Shaping an antibody Fv against an aromatic site on ethanolamine kinase

A surface that mixes aromatic rings with charged and polar groups asks two things of a binder: it must cover the rings closely, and it must leave polar atoms with partners or with access to water. That was the problem at this site on ethanolamine kinase from Percomorphaceae, approached here with an antibody Fv. Every structure and effect described below was predicted, and none came from a binding measurement.

Target sequence, possibly a single domain of the enzyme: MLIDFEYSSYNYRGFDFGNHFCEWMYDYTYNQWPFYKATQKNYPTREQQLHFIRTYLAQQRGHSDMSKDQTQEEEAMIIEANRYALASHFLWGLWSIIQAKISKIEFGYMDYAQCRFDGYLKLKKAFS

Starting Fv: VH: EVQLVESGGGLVQPGGSLRLSCAASGFILAMHYIHWVRQAPGKGLEWVASILYLKGKTYYADSVKGRFTISADTSKNTAYLQMNSLRAEDTAVYYCARESGLIPILRLIAYWGQGTLVTVSS VL: DIQMTQSPSSLSASVGDRVTITCRASQSVGDLVAWYQQKPGKAPKLLIYSAYILQSGVPSRFSGSRSGTDFTLTISSLQPEDFATYYCQQSRTNPWTFGQGTKVEIK

Computed backbone of the complex, before any changes:
């Protein structure tokens, strides 16, 4: 179900952003077991997240809008995206456990699941 | 609807330069892997370059590394392939393509443009 | 680089025939093989991904299978619209590589 997931709704956007931020940390073309490499420090900085969000908004509106209202919107979108990054870690961790049982692809699915759950706990602690 | 429209192909002399464009609609180009794949006349498909703009990642086939540069202009929702030091063996139809989504480890090309012909000849 | 070797290079078949196309990877790619159909003057069209899974909108007469590093595309009952060139492609490692193609022609 979520494997072929494509965003099409307002709340969907927050998950897509959070998921993209998490993906900055992972390289799935790594050629040694477990066939991914995680670099936790690659999680985007606030400035990189703002650039991401501003690029998105400029595309949707056909121009940059530097109003006070847009600045407040950008801040809300950052908060939302980082909360949805928790959902991304949990989702793909669970997905990876399932794939460890059913997938024929050579990949360290249980190792990746643990990595995603560790990322969940680390990010959740950062919000407290 | 996802669409990719290539342009900028044409006839160019060996050693020349050309810039291909890939105009995207129906999605935000900067958020997806975009690929250039080429096909020489009567030949098979060859992957050329990839970009994921917002991650700052670019990749190149060895045959074009140092000569070609993939880039994007997010305000125009458009990717580019700058081709320098062109050779006869670069003659091909160049396709712009997008991966299907952000599913870990599933990297498959589901969306293709119509292609633009580049001919490198004296 | 991983080489993808298709066979045959071409074949002739009649409507209703069962057609089988084979692709061999030079090293393990797991299930990360896709199949594309290309008609003259058109872009490739994704048929099958992950060796087995039909892309949305692809007729059920198309199927894929794997035995080790050997991959097979099967058309169970060839239709007039299936005369095209077919390519396999591995996505396990960069650079992504395609087979040389198999042209399916009217007998």
């Amino acid at each position: 179900m979520l494997i072929d997931f494509e965003y099409s709704s307002y709340n969907y956007r927050g998950f897509d952003f959070g998921n993209h931020f998490c993906e900055w940390m992972y390289d799935y073309t790594y050629n040694q077991w477990p066939f991914y490499k995680a670099t936790q420090k690659n999680y985007p900085t606030r400035e990189q997240q703002l650039h991401f969000i501003r690029t998105y908004l400029a595309q949707q509106r056909g121009h940059s809008d530097m109003s006070k209202d847009q600045t407040q919107e950008e801040e809300a979108m950052i908060i939302e995206a980082n909360r949805y990054a928790l959902a991304s870690h949990f989702l793909w961790g669970l997905w990876s456990i399932i794939q460890a049982k059913i997938s024929k692809i050579e990949f360290g699915y249980m190792d990746y699941a643990q990595c995603r759950f560790d990322g969940y706990l680390k990010l959740k602690k950062a919000f407290s | 609807e996802v669409q990719l429209v290539e342009s900028g192909g044409g006839l160019v002399q060996p050693g020349g330069s050309l810039r291909l464009s890939c105009a995207a609609s129906g999605f935000i180009l900067a958020m997806h892997y975009i690929h250039w794949v080429r096909q020489a006349p009567g030949k098979g498909l060859e992957w050329v370059a990839s970009i994921l703009y917002l991650k700052g990642k670019t990749y190149y086939a060895d045959s074009v590394k140092g000569r070609f540069t993939i880039s994007a202009d997010t305000s125009k929702n458009t990717a580019y392939l700058q081709m320098n030091s062109l050779r006869a063996e670069d003659t091909a139809v160049y396709y712009c393509a997008r991966e299907s989504g952000l599913i870990p480890i599933l990297r498959l090309i589901a969306y293709w443009g119509q292609g633009t012909l580049v001919t490198v000849s004296s | 680089d991983i080489q993808m070797t298709q066979s045959p290079s071409s074949l002739s078949a009649s409507v209703g025939d069962r057609v089988t196309i084979t692709c061999r990877a030079s090293q393990s790619v797991g299930d990360l093989v896709a199949w594309y159909q290309q008609k003259p003057g058109k872009a490739p069209k994704l048929l099958i991904y992950s060796a087995y899974i039909l892309q949305s909108g692809v007729p059920s007469r198309f199927s894929g299978s794997r035995s080790g590093t050997d991959f097979t595309l099967t058309i169970s009952s060839l239709q007039p619209e299936d005369f095209a060139t077919y390519y396999c492609q591995q996505s396990r490692t960069n650079p992504w590589t395609f087979g040389q193609g198999t042209k399916v022609e009217i007998k």

Numbering runs sequentially along each chain rather than by an antibody scheme. In the starting model, CDR-H1 and CDR-H2 lay against target helices, CDR-H3 reached target Trp92 and Trp95, and VL met the target loop around Ile105. Each design was made from, and compared with, the best one so far, called the template.

The first change was VH I28L, in CDR-H1, where isoleucine rested against target Tyr56 and Gln59. Swapped into the template, it was predicted to impair binding. The Fv could no longer be placed reliably, so there were no new contacts to read. Leucine has the same volume but branches one carbon farther out, which suggested that shape mattered here. Isoleucine stayed.

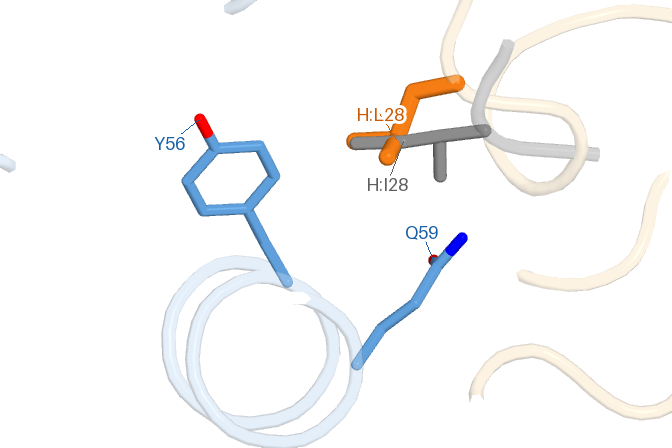
VH I28L beside target Tyr56 and Gln59, with the old side chain in gray, the new one in orange and target residues in blue. These views use one predicted model apiece and draw its polar contacts as dashes; a bond that most other predictions lack is treated as absent in the text.

VH R98E reversed a charge at the base of CDR-H3, where arginine only grazed target Glu6. Taken alone, this variant was expected to bind far less tightly than the template, and it gave no dependable pose. An acid near Glu6 may have been repelled, or the loop may have needed the arginine for support; so faint a contact could not explain the loss by itself.

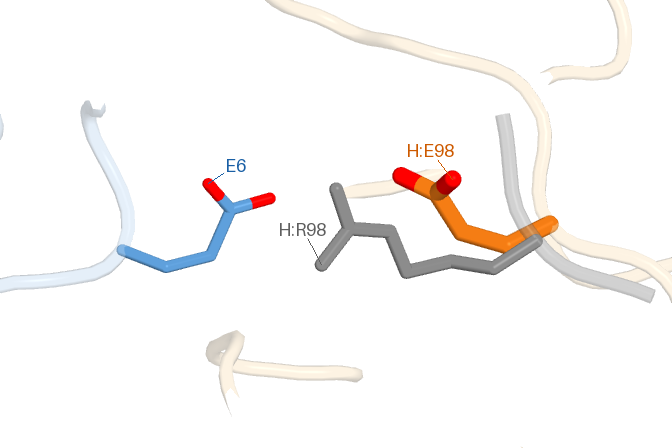
VH R98E with target Glu6.

In CDR-L1, VL D31Q replaced an aspartate lying against target Lys104 and Ile105 with a longer, neutral amide. The computed outcome, relative to the template, was a wash. Glutamine kept that packing and hydrogen-bonded to the backbone of both residues, but VH Leu102 lost target His20, and VH Ile103 lost target Ile3 and Trp92. The local gain and the distant losses may have cancelled, and aspartate was retained.

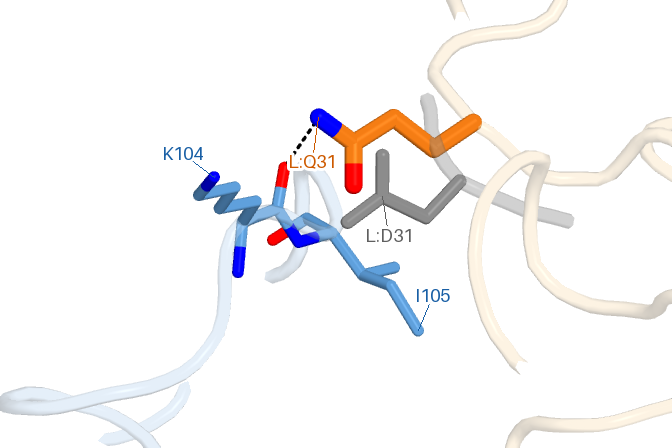
VL D31Q beside target Lys104 and Ile105.

VH P104R altered a CDR-H3 proline that sat among target Tyr28, Trp92 and Trp95. Introduced into the template, it boosted predicted binding and was carried forward. Arginine kept the packing on Tyr28, gave up both tryptophans and made a hydrogen bond from its backbone to target Glu23. VH Leu102 left target His20 for Trp92 and gained a backbone hydrogen bond to target Asn19, while VH Arg107 reached target Thr29. Against this, VH Lys55 lost its bond to the Glu23 backbone, and VH Ile103 lost target Ile3. Proline has no amide hydrogen and restricts the main chain, so arginine plausibly let the loop settle into a better hydrogen-bonded arrangement. No salt bridge was seen for the new side chain.

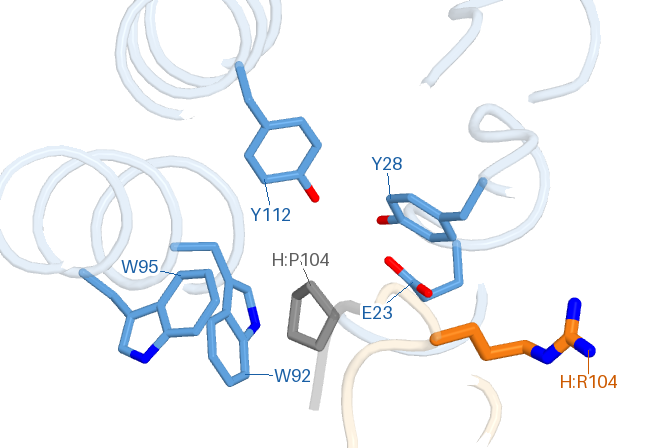
VH P104R among target Glu23, Tyr28, Trp92, Trp95 and Tyr112.

VH L54Y put an aromatic ring in CDR-H2, where leucine touched target Phe52 and Thr55. By prediction, this variant bound less tightly than the template. Tyrosine lay against target His20 and Trp24 instead, and the pose shifted. Some contacts formed elsewhere, but the losses included VH Thr74 on Thr55 and the backbone bond from VH Arg104 to target Glu23. The ring was probably too large for the leucine's place, and it was not kept.

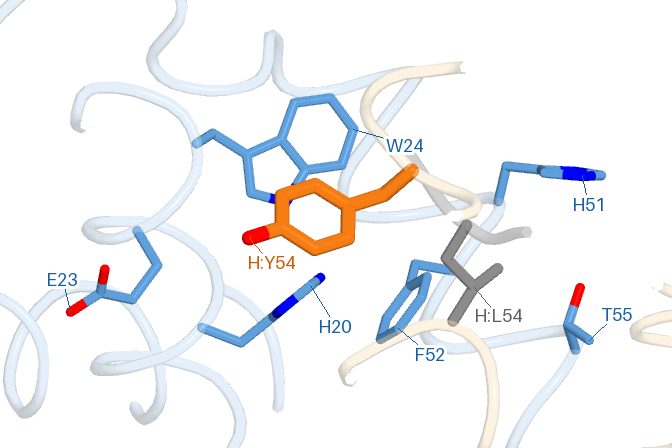
VH L54Y with target His20, Trp24, Phe52, Thr55 and their neighbours.

VH I105M exchanged a CDR-H3 isoleucine, nestled against target Tyr28, Trp95 and Phe107, for an unbranched side chain. Set against the template, the modelled result was a large loss, with no trustworthy placement of the Fv. Methionine is also hydrophobic, so these rings seemed to need the compact, less flexible shape of isoleucine.

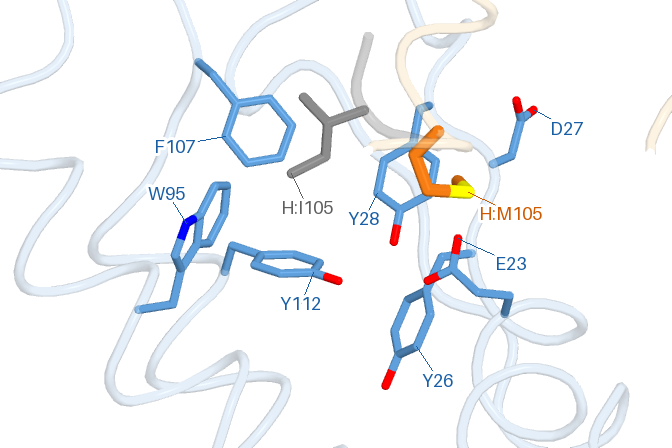
VH I105M laid onto the template's pose, near target Tyr28, Trp95, Phe107 and Tyr112.

VH L102F enlarged the CDR-H3 leucine that now touched target Trp92 and bonded through its backbone to target Asn19. Placed in the template, the change weakened computed binding. Phenylalanine met target Asp16 and made neither of the old contacts. The ring likely could not fit beside Trp92 and drew the backbone away from Asn19.

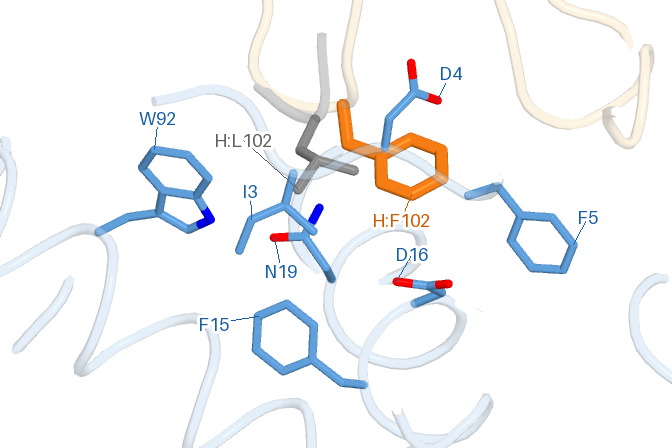
VH L102F with target residues including Asp16, Asn19 and Trp92.

VH I28H returned to the isoleucine on target Tyr56 and Gln59, this time with a polar ring. On its own, the variant was predicted to bind much more weakly than the template. Histidine still touched Tyr56 and hydrogen-bonded to Gln59, while VL Arg92 lost its bond to the backbone of target Glu106. These modest differences did not account for so large a drop, although together with the leucine result they pointed to a preference for isoleucine's shape.

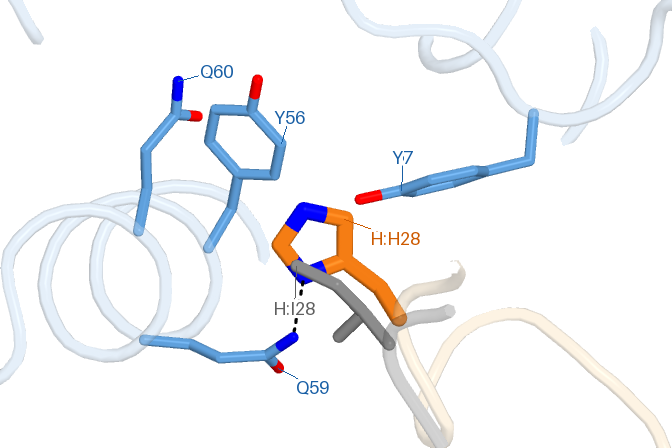
VH I28H near target Tyr7, Tyr56, Gln59 and Gln60.

VL S28Y replaced a CDR-L1 serine that scarcely reached target Glu106. With the template as the reference, the predicted outcome was about even. Tyrosine both packed against Glu106 and hydrogen-bonded to it, but such a bond may merely replace one to water. Serine remained.

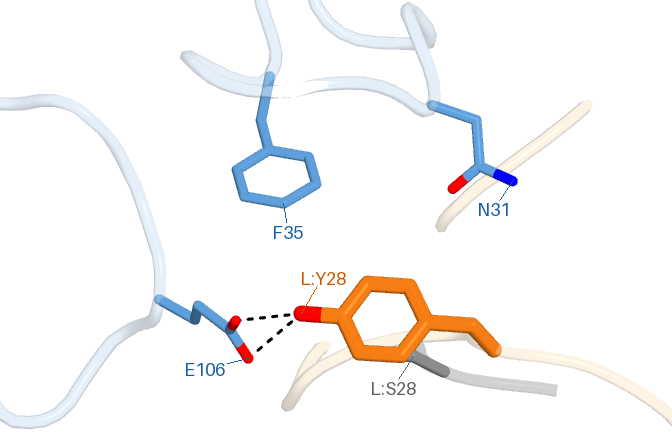
VL S28Y near target Asn31, Phe35 and Glu106.

VH L54I moved the branch point of the leucine lying on target Phe52 and Thr55. Built into the template, it impaired modelled binding. Isoleucine kept Phe52, lost Thr55 and picked up target His20 and Trp24. Tyrosine had drifted toward the same pair, so contact there apparently did not compensate for leucine's fit across Phe52 and Thr55.

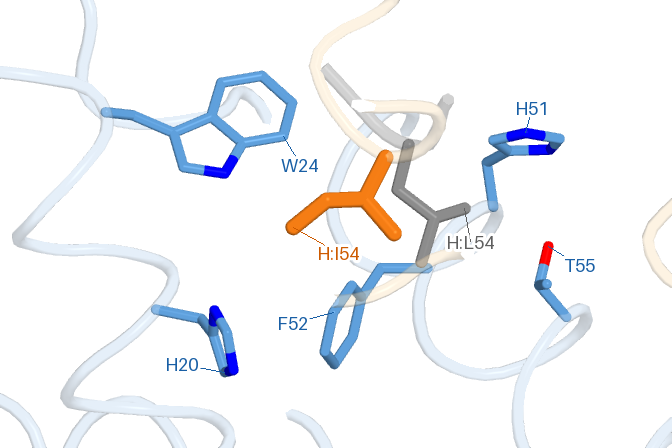
VH L54I among target His20, Trp24, His51, Phe52 and Thr55.

In CDR-L2, VL S50F put a large ring where serine touched target Ile105. This variant was expected to hold the target far less tightly than the template did, and no reliable complex emerged. Since the small serine was already in contact, there was probably no room for phenylalanine.

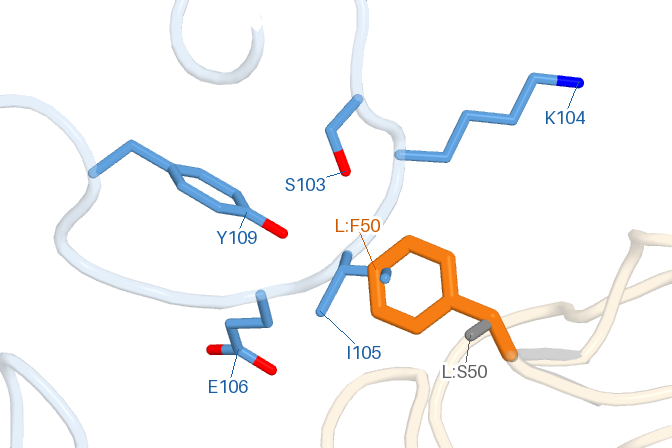
VL S50F laid onto the template's pose, beside target Lys104, Ile105, Glu106 and Tyr109.

VH L106Y put a large ring where a CDR-H3 leucine touched that same target Ile105. Compared with the template, the predicted outcome was a gain, and this design became the template. Tyrosine kept Ile105, reached target Trp95 and hydrogen-bonded to target Tyr109. VH Ile105 added target Tyr112. VL Asp31 took over bonding to the backbone of target Glu106 from VL Arg92, which turned to the backbone of target Tyr30, and VL Thr93 lost target Asn31. Tyrosine seemed to suit this spot by offering both a ring for packing and a hydroxyl for a polar partner.

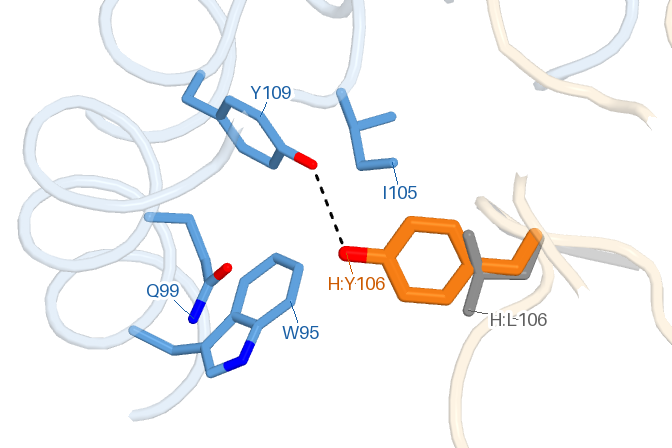
VH L106Y among target Trp95, Gln99, Ile105 and Tyr109.

VH Y106A then cut that tyrosine, with its contacts to target Trp95, Ile105 and Tyr109, back to a methyl group. Swapped into the template, it reduced predicted binding. Alanine made no consistent contact, and VH Ile105 lost target Tyr112 again. This supported the idea that tyrosine both contributed directly and positioned its neighbour, and tyrosine stayed.

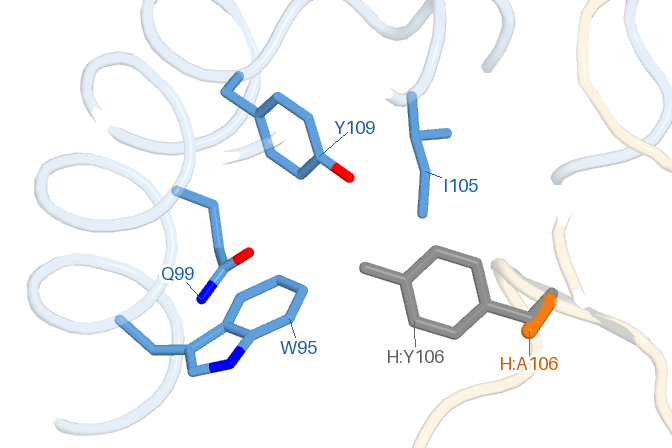
VH Y106A among target Trp95, Gln99, Ile105 and Tyr109.

VH L102T put a smaller, polar residue in place of the leucine on target Trp92 and Asn19. Taken alone, the variant was computed to bind less tightly than the template. The backbone bond to Asn19 survived, but the packing on Trp92 did not. Phenylalanine had also lost Trp92, which made that contact the likely reason leucine was preferred.

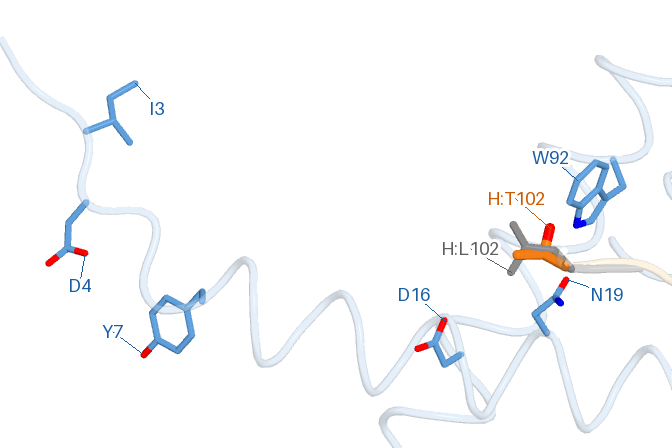
VH L102T with target residues including Asp16, Asn19 and Trp92.

VH G101L added a side chain to a CDR-H3 glycine that only brushed target Glu6 and Tyr7. The predicted outcome against the template was a heavy loss, and the Fv found no well-defined position. Glycine may have been needed for a backbone conformation that leucine adopts poorly, or simply because space was tight.

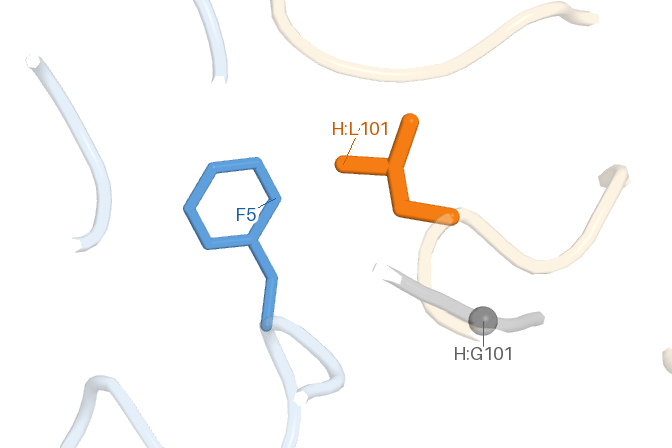
VH G101L near target Phe5.

VL G30I added a side chain to a CDR-L1 glycine that only brushed target Glu106. Put into the template, it strengthened predicted binding and was kept. Isoleucine lay against target Phe35, with no contacts gained or lost elsewhere. The simplest reading was that it covered an available aromatic surface without disturbing the rest of the interface.

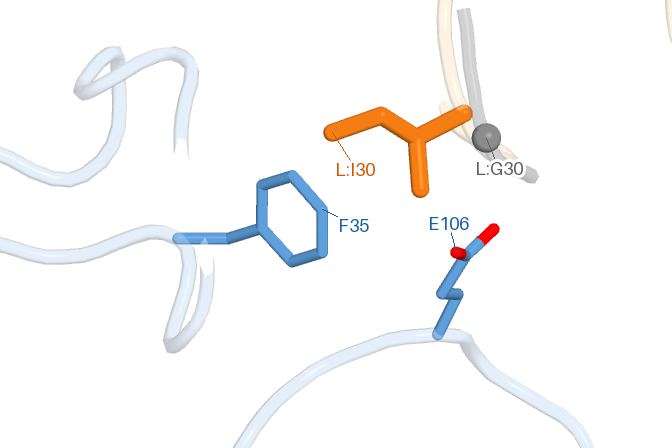
VL G30I beside target Phe35 and Glu106.

VH R104F replaced the arginine that packed against target Tyr28 and bonded through its backbone to target Glu23. This variant was predicted to bind far less tightly than the template, and its pose was too uncertain to interpret. Phenylalanine also has a backbone amide hydrogen, so removing proline was evidently not enough by itself. Arginine's flexibility, or its positive charge near Glu23, probably mattered too.

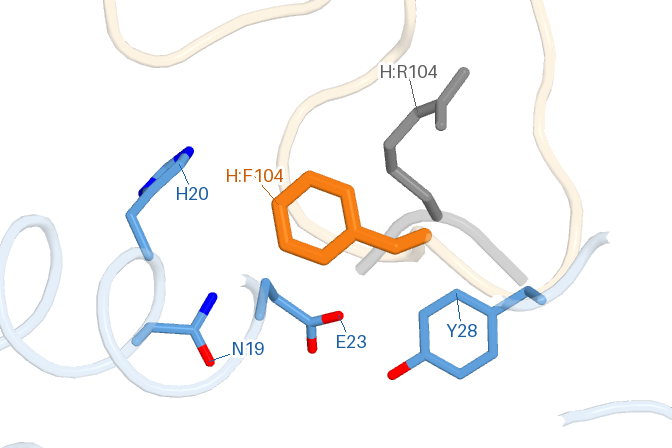
VH R104F near target Asn19, His20, Glu23 and Tyr28.

The best design overall carried VH P104R + L106Y and VL G30I. It was predicted to bind far better than the starting Fv, and its interface was modelled with confidence.

Final Fv: VH: EVQLVESGGGLVQPGGSLRLSCAASGFILAMHYIHWVRQAPGKGLEWVASILYLKGKTYYADSVKGRFTISADTSKNTAYLQMNSLRAEDTAVYYCARESGLIRIYRLIAYWGQGTLVTVSS VL: DIQMTQSPSSLSASVGDRVTITCRASQSVIDLVAWYQQKPGKAPKLLIYSAYILQSGVPSRFSGSRSGTDFTLTISSLQPEDFATYYCQQSRTNPWTFGQGTKVEIK

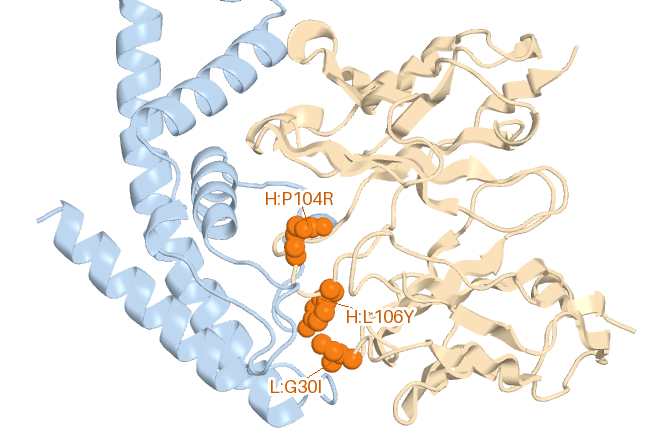
The whole final complex, with the target in pale blue, the Fv in pale orange and the side chains that differ from the start as orange spheres.

The predictions favored an interface carried by CDR-H3. They called for glycine at VH 101, leucine at VH 102 against target Trp92, and arginine at VH 104 beside target Tyr28, with the backbones of the latter two bonded to target Asn19 and Glu23. VH 105 wanted isoleucine among the target's aromatic rings, and VH 106 a tyrosine spanning target Trp95, Ile105 and Tyr109. Around that core, they favored isoleucine at VH 28 on target Tyr56, leucine at VH 54 on target Phe52 and Thr55, a hydrophobic isoleucine at VL 30 on target Phe35, and the small serine at VL 50.

They disfavored reversing the charge of VH Arg98, adding bulk at VH 101 or VL 50, and placing the tested aromatic rings at VH 28, 54, 102 or 104. Even conservative exchanges of the fitted aliphatic residues at VH 28, 54 and 105 cost predicted binding, while extra hydrogen bonds from VL 28 or 31 brought no net benefit. Larger side chains were favored where they added contact and left the surrounding fit largely intact.